# A helical minibinder for an Amycolatopsis protein

The target was a mycothiol-dependent maleylpyruvate isomerase metal-binding domain-containing protein from Amycolatopsis, possibly one domain of it.

Target sequence: MLAWQQAQSAAMLDALGAGPDAPAWLPFPGYAKTTGSWARRQAHEGAIHRLDADTANGDGTPLFDPAFAADGVDEMLTALLPFRPWTDSAATGSVLVHAADAGRVWMLELREGVPPVVADGTSATFDADVTVAGTADAVYRRIWGRPSDASVIGDVSLLEPLAAP

Starting binder, 73 residues: SREEEIARLRVIALKMVIKLIEEYGPGNPDVKKALRKFYQLTVDPNVTVEELEEFARELQALARKLKRERARQ

Co-folded model of the target and the binder:
Amino acid sequence: MLAWQQAQSAAMLDALGAGPDAPAWLPFPGYAKTTGSWARRQAHEGAIHRLDADTANGDGTPLFDPAFAADGVDEMLTALLPFRPWTDSAATGSVLVHAADAGRVWMLELREGVPPVVADGTSATFDADVTVAGTADAVYRRIWGRPSDASVIGDVSLLEPLAAP
Amino acid sequence: SREEEIARLRVIALKMVIKLIEEYGPGNPDVKKALRKFYQLTVDPNVTVEELEEFARELQALARKLKRERARQ
């Protein structure tokens, strides 16, 4: 088992040298099967693991630059979350997610029993039922289910269906 | 850098807007108008330090206006 896992990691590292569009397998339906998709998934998996280690030893100082953290929010909201099961969710309403220092905004529409619709927030409509706002680092932590200083304004119950497993 | 200053000012503006929402509610018409402008400035890739500083002054003025209106009720 360990030798097989190490061989798979080495093969992926070799494929990364061929550029971000080279074919690469990953089990996430929201991603194209490319080395770029794999690298993105691994970067955020490693970052959250690093955050968990830092939380055990640290003081909560921001770990992530705004662009990286905002990409982690985007990955969860657009590539991971919509591809989970939603058939048992009764939640309806709008969720605004705002990473202020990164200049990024996302709008989610929760719909009963189906995956949410996710759009970036270039629209002028900001009357969301709940807003999650803060620095990109804080919003990233919150969206990934970790302790965070992000502000939550409105109907916090609408965030329960977004919780990471 | 200019990018770092813009990022800092966006966070300051966010904190000011959150205080207005907490104090006066998201349904207050003046707060709604401030929110629309806040999000326009947030998504503008060409926003300037001067624009964000002016917006912060507008939010301070709005806070003073709303405080006076509450005191008369």

The site comprised several target strands, a short helix bearing A100 and D101, and a loop bearing F126. Binder helix 1 ran from the target's D101 past A133 and G134 to I153, while helix 2 lay against target residues L96, H98, G103, V105 and F126.

All structures and binding outcomes here were predicted, and none was measured. Each variant was built on, and compared with, the best design so far, called the template.

## The helix 2 surface and the middle of helix 1

The first variant carried Q40R, on helix 2, and its predicted effect on affinity was beneficial. Neither glutamine nor arginine touched the target consistently, so contacts did not explain the gain. The swap entered the template.

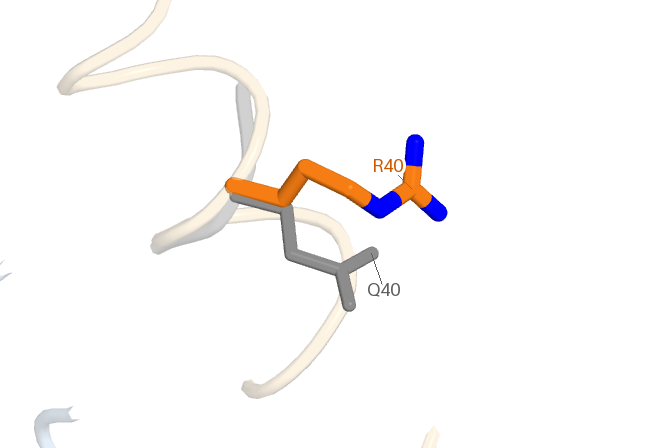
Q40R, with no target residue near enough to draw; in close-ups the old side chain is gray, the new one orange and target residues blue. Only one of the repeated predictions is pictured each time, with dashes for its possible hydrogen bonds; the text follows the consensus of the predictions, so the two can differ.

L14G, on helix 1, was predicted to disfavor complex formation strongly. The leucine had packed against the target's A100, A133 and G134, and without it no reliable binding arrangement emerged. Such small residues leave room for a protruding hydrophobic side chain. Glycine probably left that space empty and may also have weakened the helix.

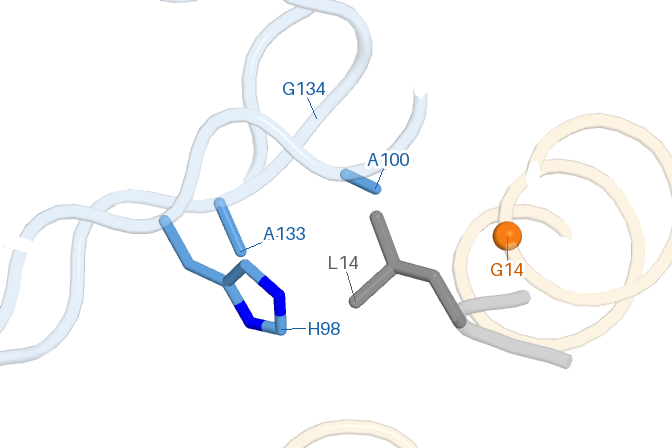
L14G beside target residues H98, A100, A133 and G134.

The variant combining R10K and L14I on helix 1 with K33R on helix 2 seemed, in the model, to bind far less strongly than the template. Again the binder could not be placed with confidence. R10 had only grazed the target's A100 and G103, and K33 had no lasting contact. Isoleucine, branched close to the backbone, may have fitted L14's site poorly, but no swap was tested alone.

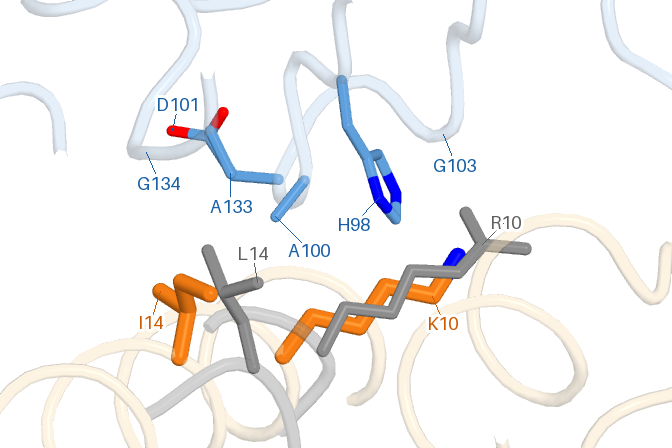
L14I and R10K near target residues A100, D101, G103, A133 and G134.

## Helix 2 and its neighbors

For L35V, on helix 2, no appreciable effect on affinity was expected. Valine packed against the target's F126 as leucine had, suggesting that a shorter side chain sufficed. The binder's Y39 gained a hydrogen bond to target H98, but the template kept L35.

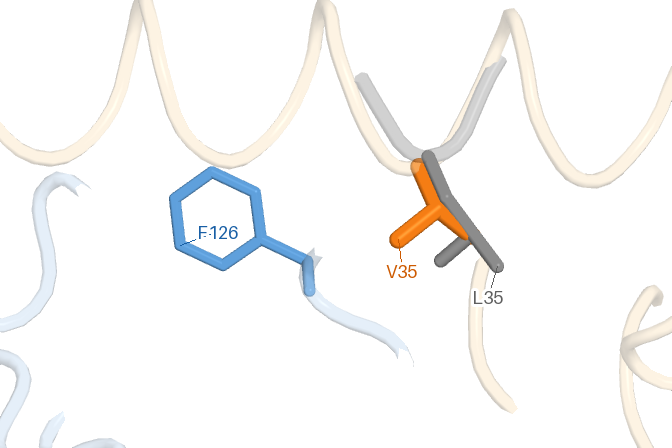
L35V beside the target's F126.

K33D was predicted to disfavor complex formation and was discarded. Neither residue contacted the target steadily, although the binder's I18 lost its packing on target I153. The cause was presumably indirect, perhaps the reversed charge or aspartate's poor helix-forming tendency.

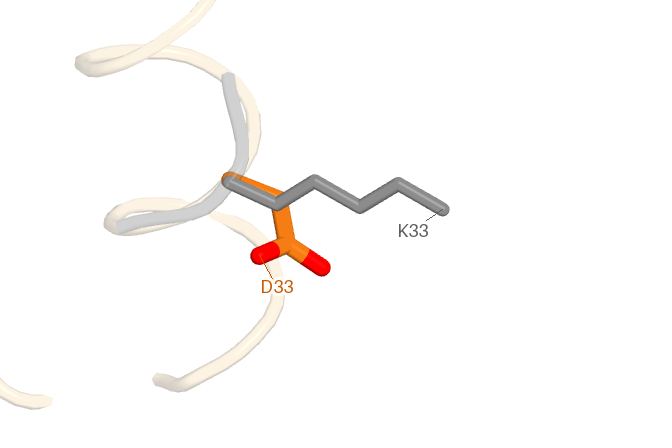
K33D, with no target residue close enough to be drawn.

With E22R, Y39L and E54Q, one swap in each helix, the binder was modelled to bind more strongly than the template. Y39 had covered the target's L96, H98, V105 and F126, whereas the smaller leucine packed on V105, T125 and F126. R22 brushed target S151, V152 and I153, which glutamate had not, and position 54 still made no steady contact. No swap could be credited individually, and all three were carried forward.

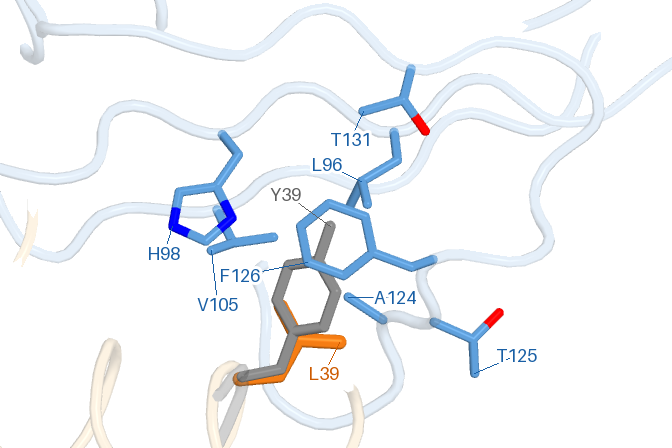
Y39L among target residues L96, H98, V105, T125 and F126.

The predicted effect of T42D, on helix 2, was strongly detrimental to affinity. Threonine had nestled against the target's H98 and G103, and with aspartate no dependable model of the complex was obtained. A carboxylate is costly to strip of water, which may have made it unsuitable for this close fit.

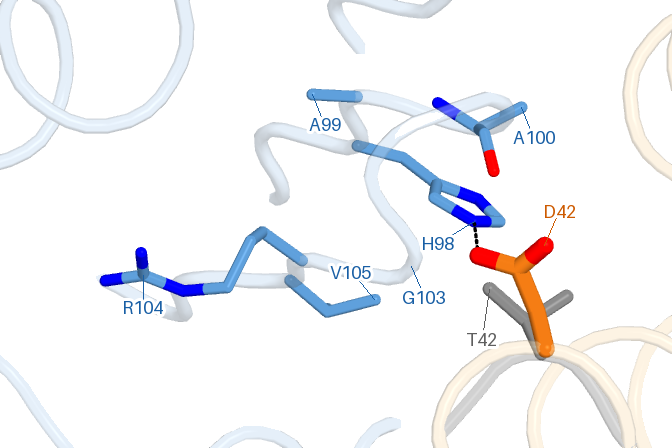
T42D near target residues H98, G103 and V105.

L35N likely left complex formation unaffected, according to the prediction, and was not adopted. Asparagine still packed on the target's F126, although the binder's I21 and F38 lost contact with that ring, and L39 exchanged target T125 for L96. Position 35 apparently did not require a hydrophobic residue.

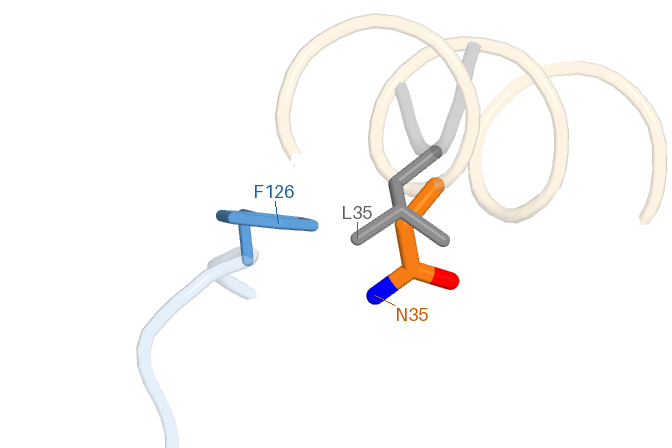
L35N beside the target's F126.

The variant with R10E, F38H and L39A was expected to bind about as strongly as the template, which stayed in place. E10 kept the contact with target A100, H38 kept target H98 but not F126, and A39 retained only F126. The binder's I21 and L35 also left F126, while R36 and R40 packed against it, with R36 reaching target D127 too. These new contacts may have offset the losses.

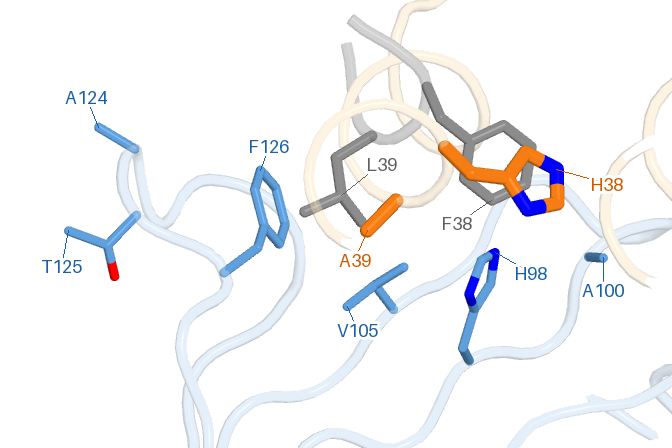
L39A and F38H near target residues H98, V105, T125 and F126.

## Contacts around the target's G103 and V105

Together, V11I, T42L and V43L had a strongly detrimental predicted effect on affinity. The binder shifted on the target. I11 preserved the contacts with target D101 and T135, but L42 met A100 in place of H98, and L43 only skimmed the V105 that valine had packed against. The binder's F38 also lost target H98. Added bulk may have spoiled the fit, though this variant could not show which swap mattered.

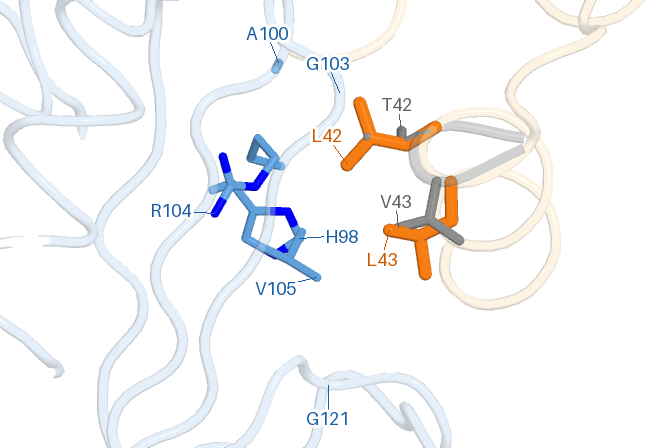
T42L and V43L against target residues H98, A100, G103 and V105.

The combination of I18T, R22L and V43T was computed to disfavor complex formation sharply. I18 had packed on the target's I153, whereas threonine merely brushed S151, and L22 lacked arginine's light contacts. T43 still met target V105, but R10 lost target A100 and T42 lost G103. Losing the hydrophobic pairing at position 18 was a plausible but unproven cause.

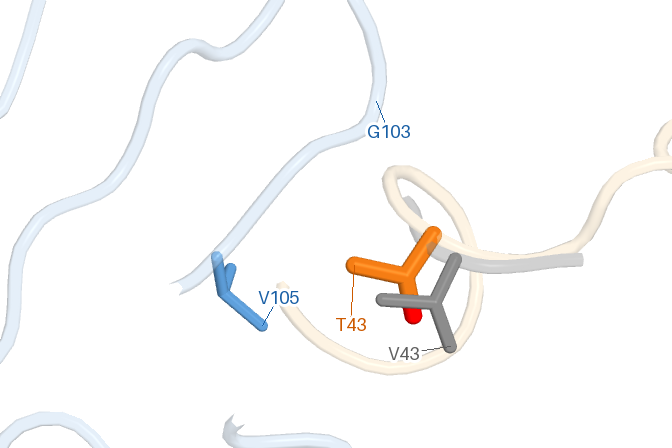
V43T beside target residues G103 and V105.

T42L alone gave a variant that seemed, by prediction, to bind far less strongly than the template. Leucine reached the target's A100, G103 and V105 but gave up H98. Although L39 picked up H98, F38 lost it, and both F38 and I21 lost target F126. This swap could therefore have accounted for the earlier result with V11I and V43L. With both leucine and aspartate, the outcome suggested a need for a compact, uncharged residue here.

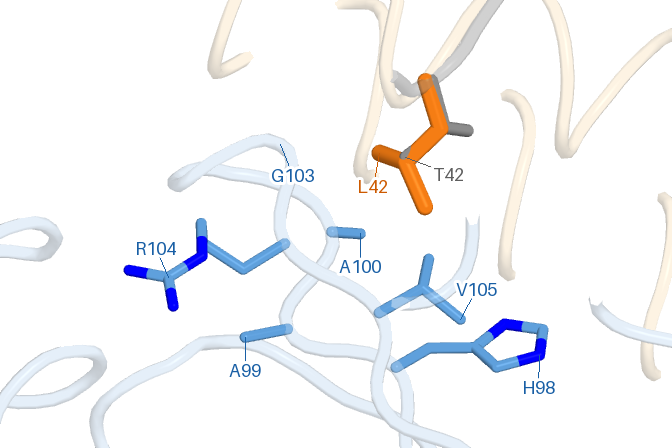
T42L among target residues H98, A100, G103 and V105.

## The interface margins and the target's F126 loop

For R22E, L35S and L39F together, the expected effect on affinity was detrimental. F39 spread across the target's L96, H98, V105 and A124 to F126, while S35 scarcely reached F126 and E22 made no steady contact. Broader packing at one position thus did not ensure a better design, although the responsible swap remained unknown.

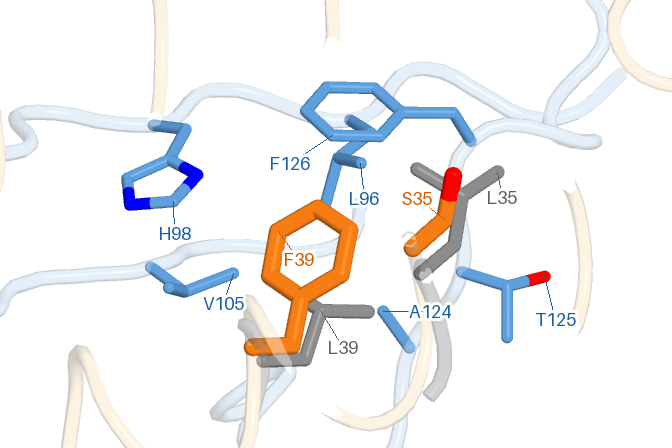
L39F and L35S near target residues L96, H98, V105 and F126.

A7K, R22M and L35I were jointly predicted to disfavor complex formation strongly. Like the alanine before it, K7 packed on the target's D101, with no salt bridge evident. I35 kept target F126, M22 lost arginine's light contacts, and L39 lost target V105. These modest changes did not readily explain so large a drop.

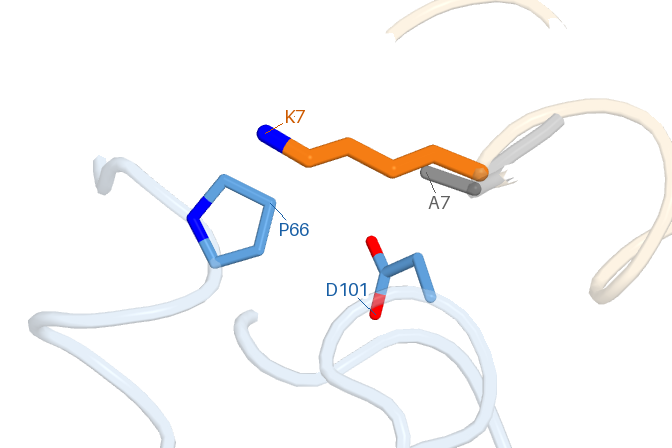
A7K near target residues P66 and D101.

The P26K variant, altered in the loop between helices 1 and 2, was modelled to bind more strongly than the template. Proline had made no steady target contact. Lysine packed against the target's F126 and hydrogen-bonded to the backbone of F126 and A128. Its long chain and terminal amino group suit an aromatic ring beside exposed carbonyls, which probably explained the gain. R10 also gained target G103, while L39 lost V105. The swap joined the template.

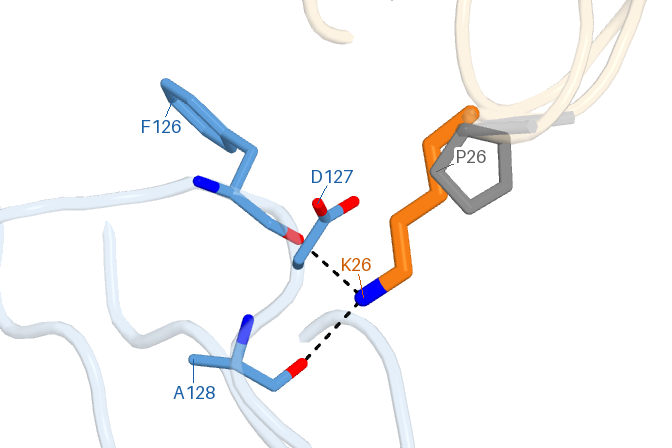
P26K beside target residues F126, D127 and A128.

F38A, on helix 2, had no appreciable predicted effect on affinity and was not kept. Phenylalanine had packed on the target's H98 and F126, whereas alanine only grazed H98. The binder's L14 and L39 gained contact with H98, perhaps compensating, although K26 lost its hydrogen bond to the F126 backbone.

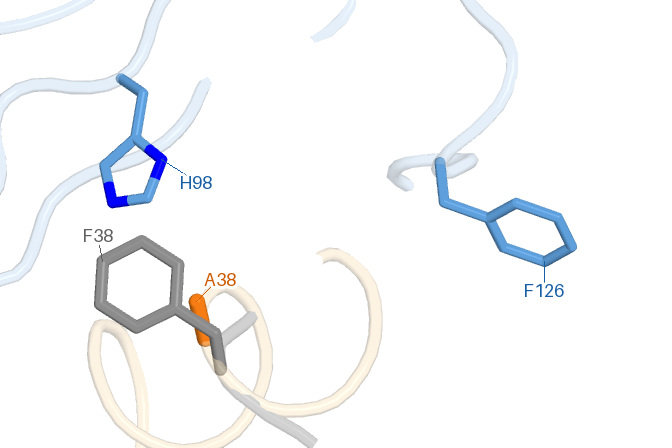
F38A beside target residues H98 and F126.

## The complete interface

The best design carried E22R, P26K, Y39L, Q40R and E54Q. It was predicted to bind far better than the starting design, with a confidently modelled interface.

Final binder: SREEEIARLRVIALKMVIKLIREYGKGNPDVKKALRKFLRLTVDPNVTVEELEQFARELQALARKLKRERARQ

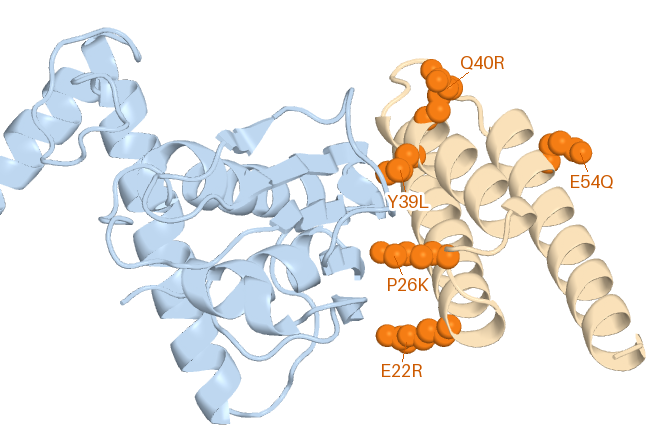
The final complex, with the target pale blue, the binder pale orange and side chains that differ from the start as orange spheres.

The predictions favored a hydrophobic face on helix 1, with L14 over the target's A100, A133 and G134 as the best-supported anchor. A7 and V11 by target D101, and I18 and I21 by target I153, completed that face, although none was varied alone. On helix 2, they favored the compact, uncharged T42, which in the final model packed on target H98 and G103 and hydrogen-bonded to H98, with V43 beside it on target V105. In the binder's loop, they favored a lysine at position 26 reaching the target backbone at F126 and A128.

The binder's L35, F38 and L39 around target F126 were more forgiving, each accepting a smaller residue in at least one variant. Arginine was preferred to glutamine at position 40 for reasons the contacts did not reveal, while R22 was supported only by combined swaps. The clearest choices to avoid, by these predictions, were glycine at position 14, leucine or aspartate at 42 and, less severely, aspartate at 33.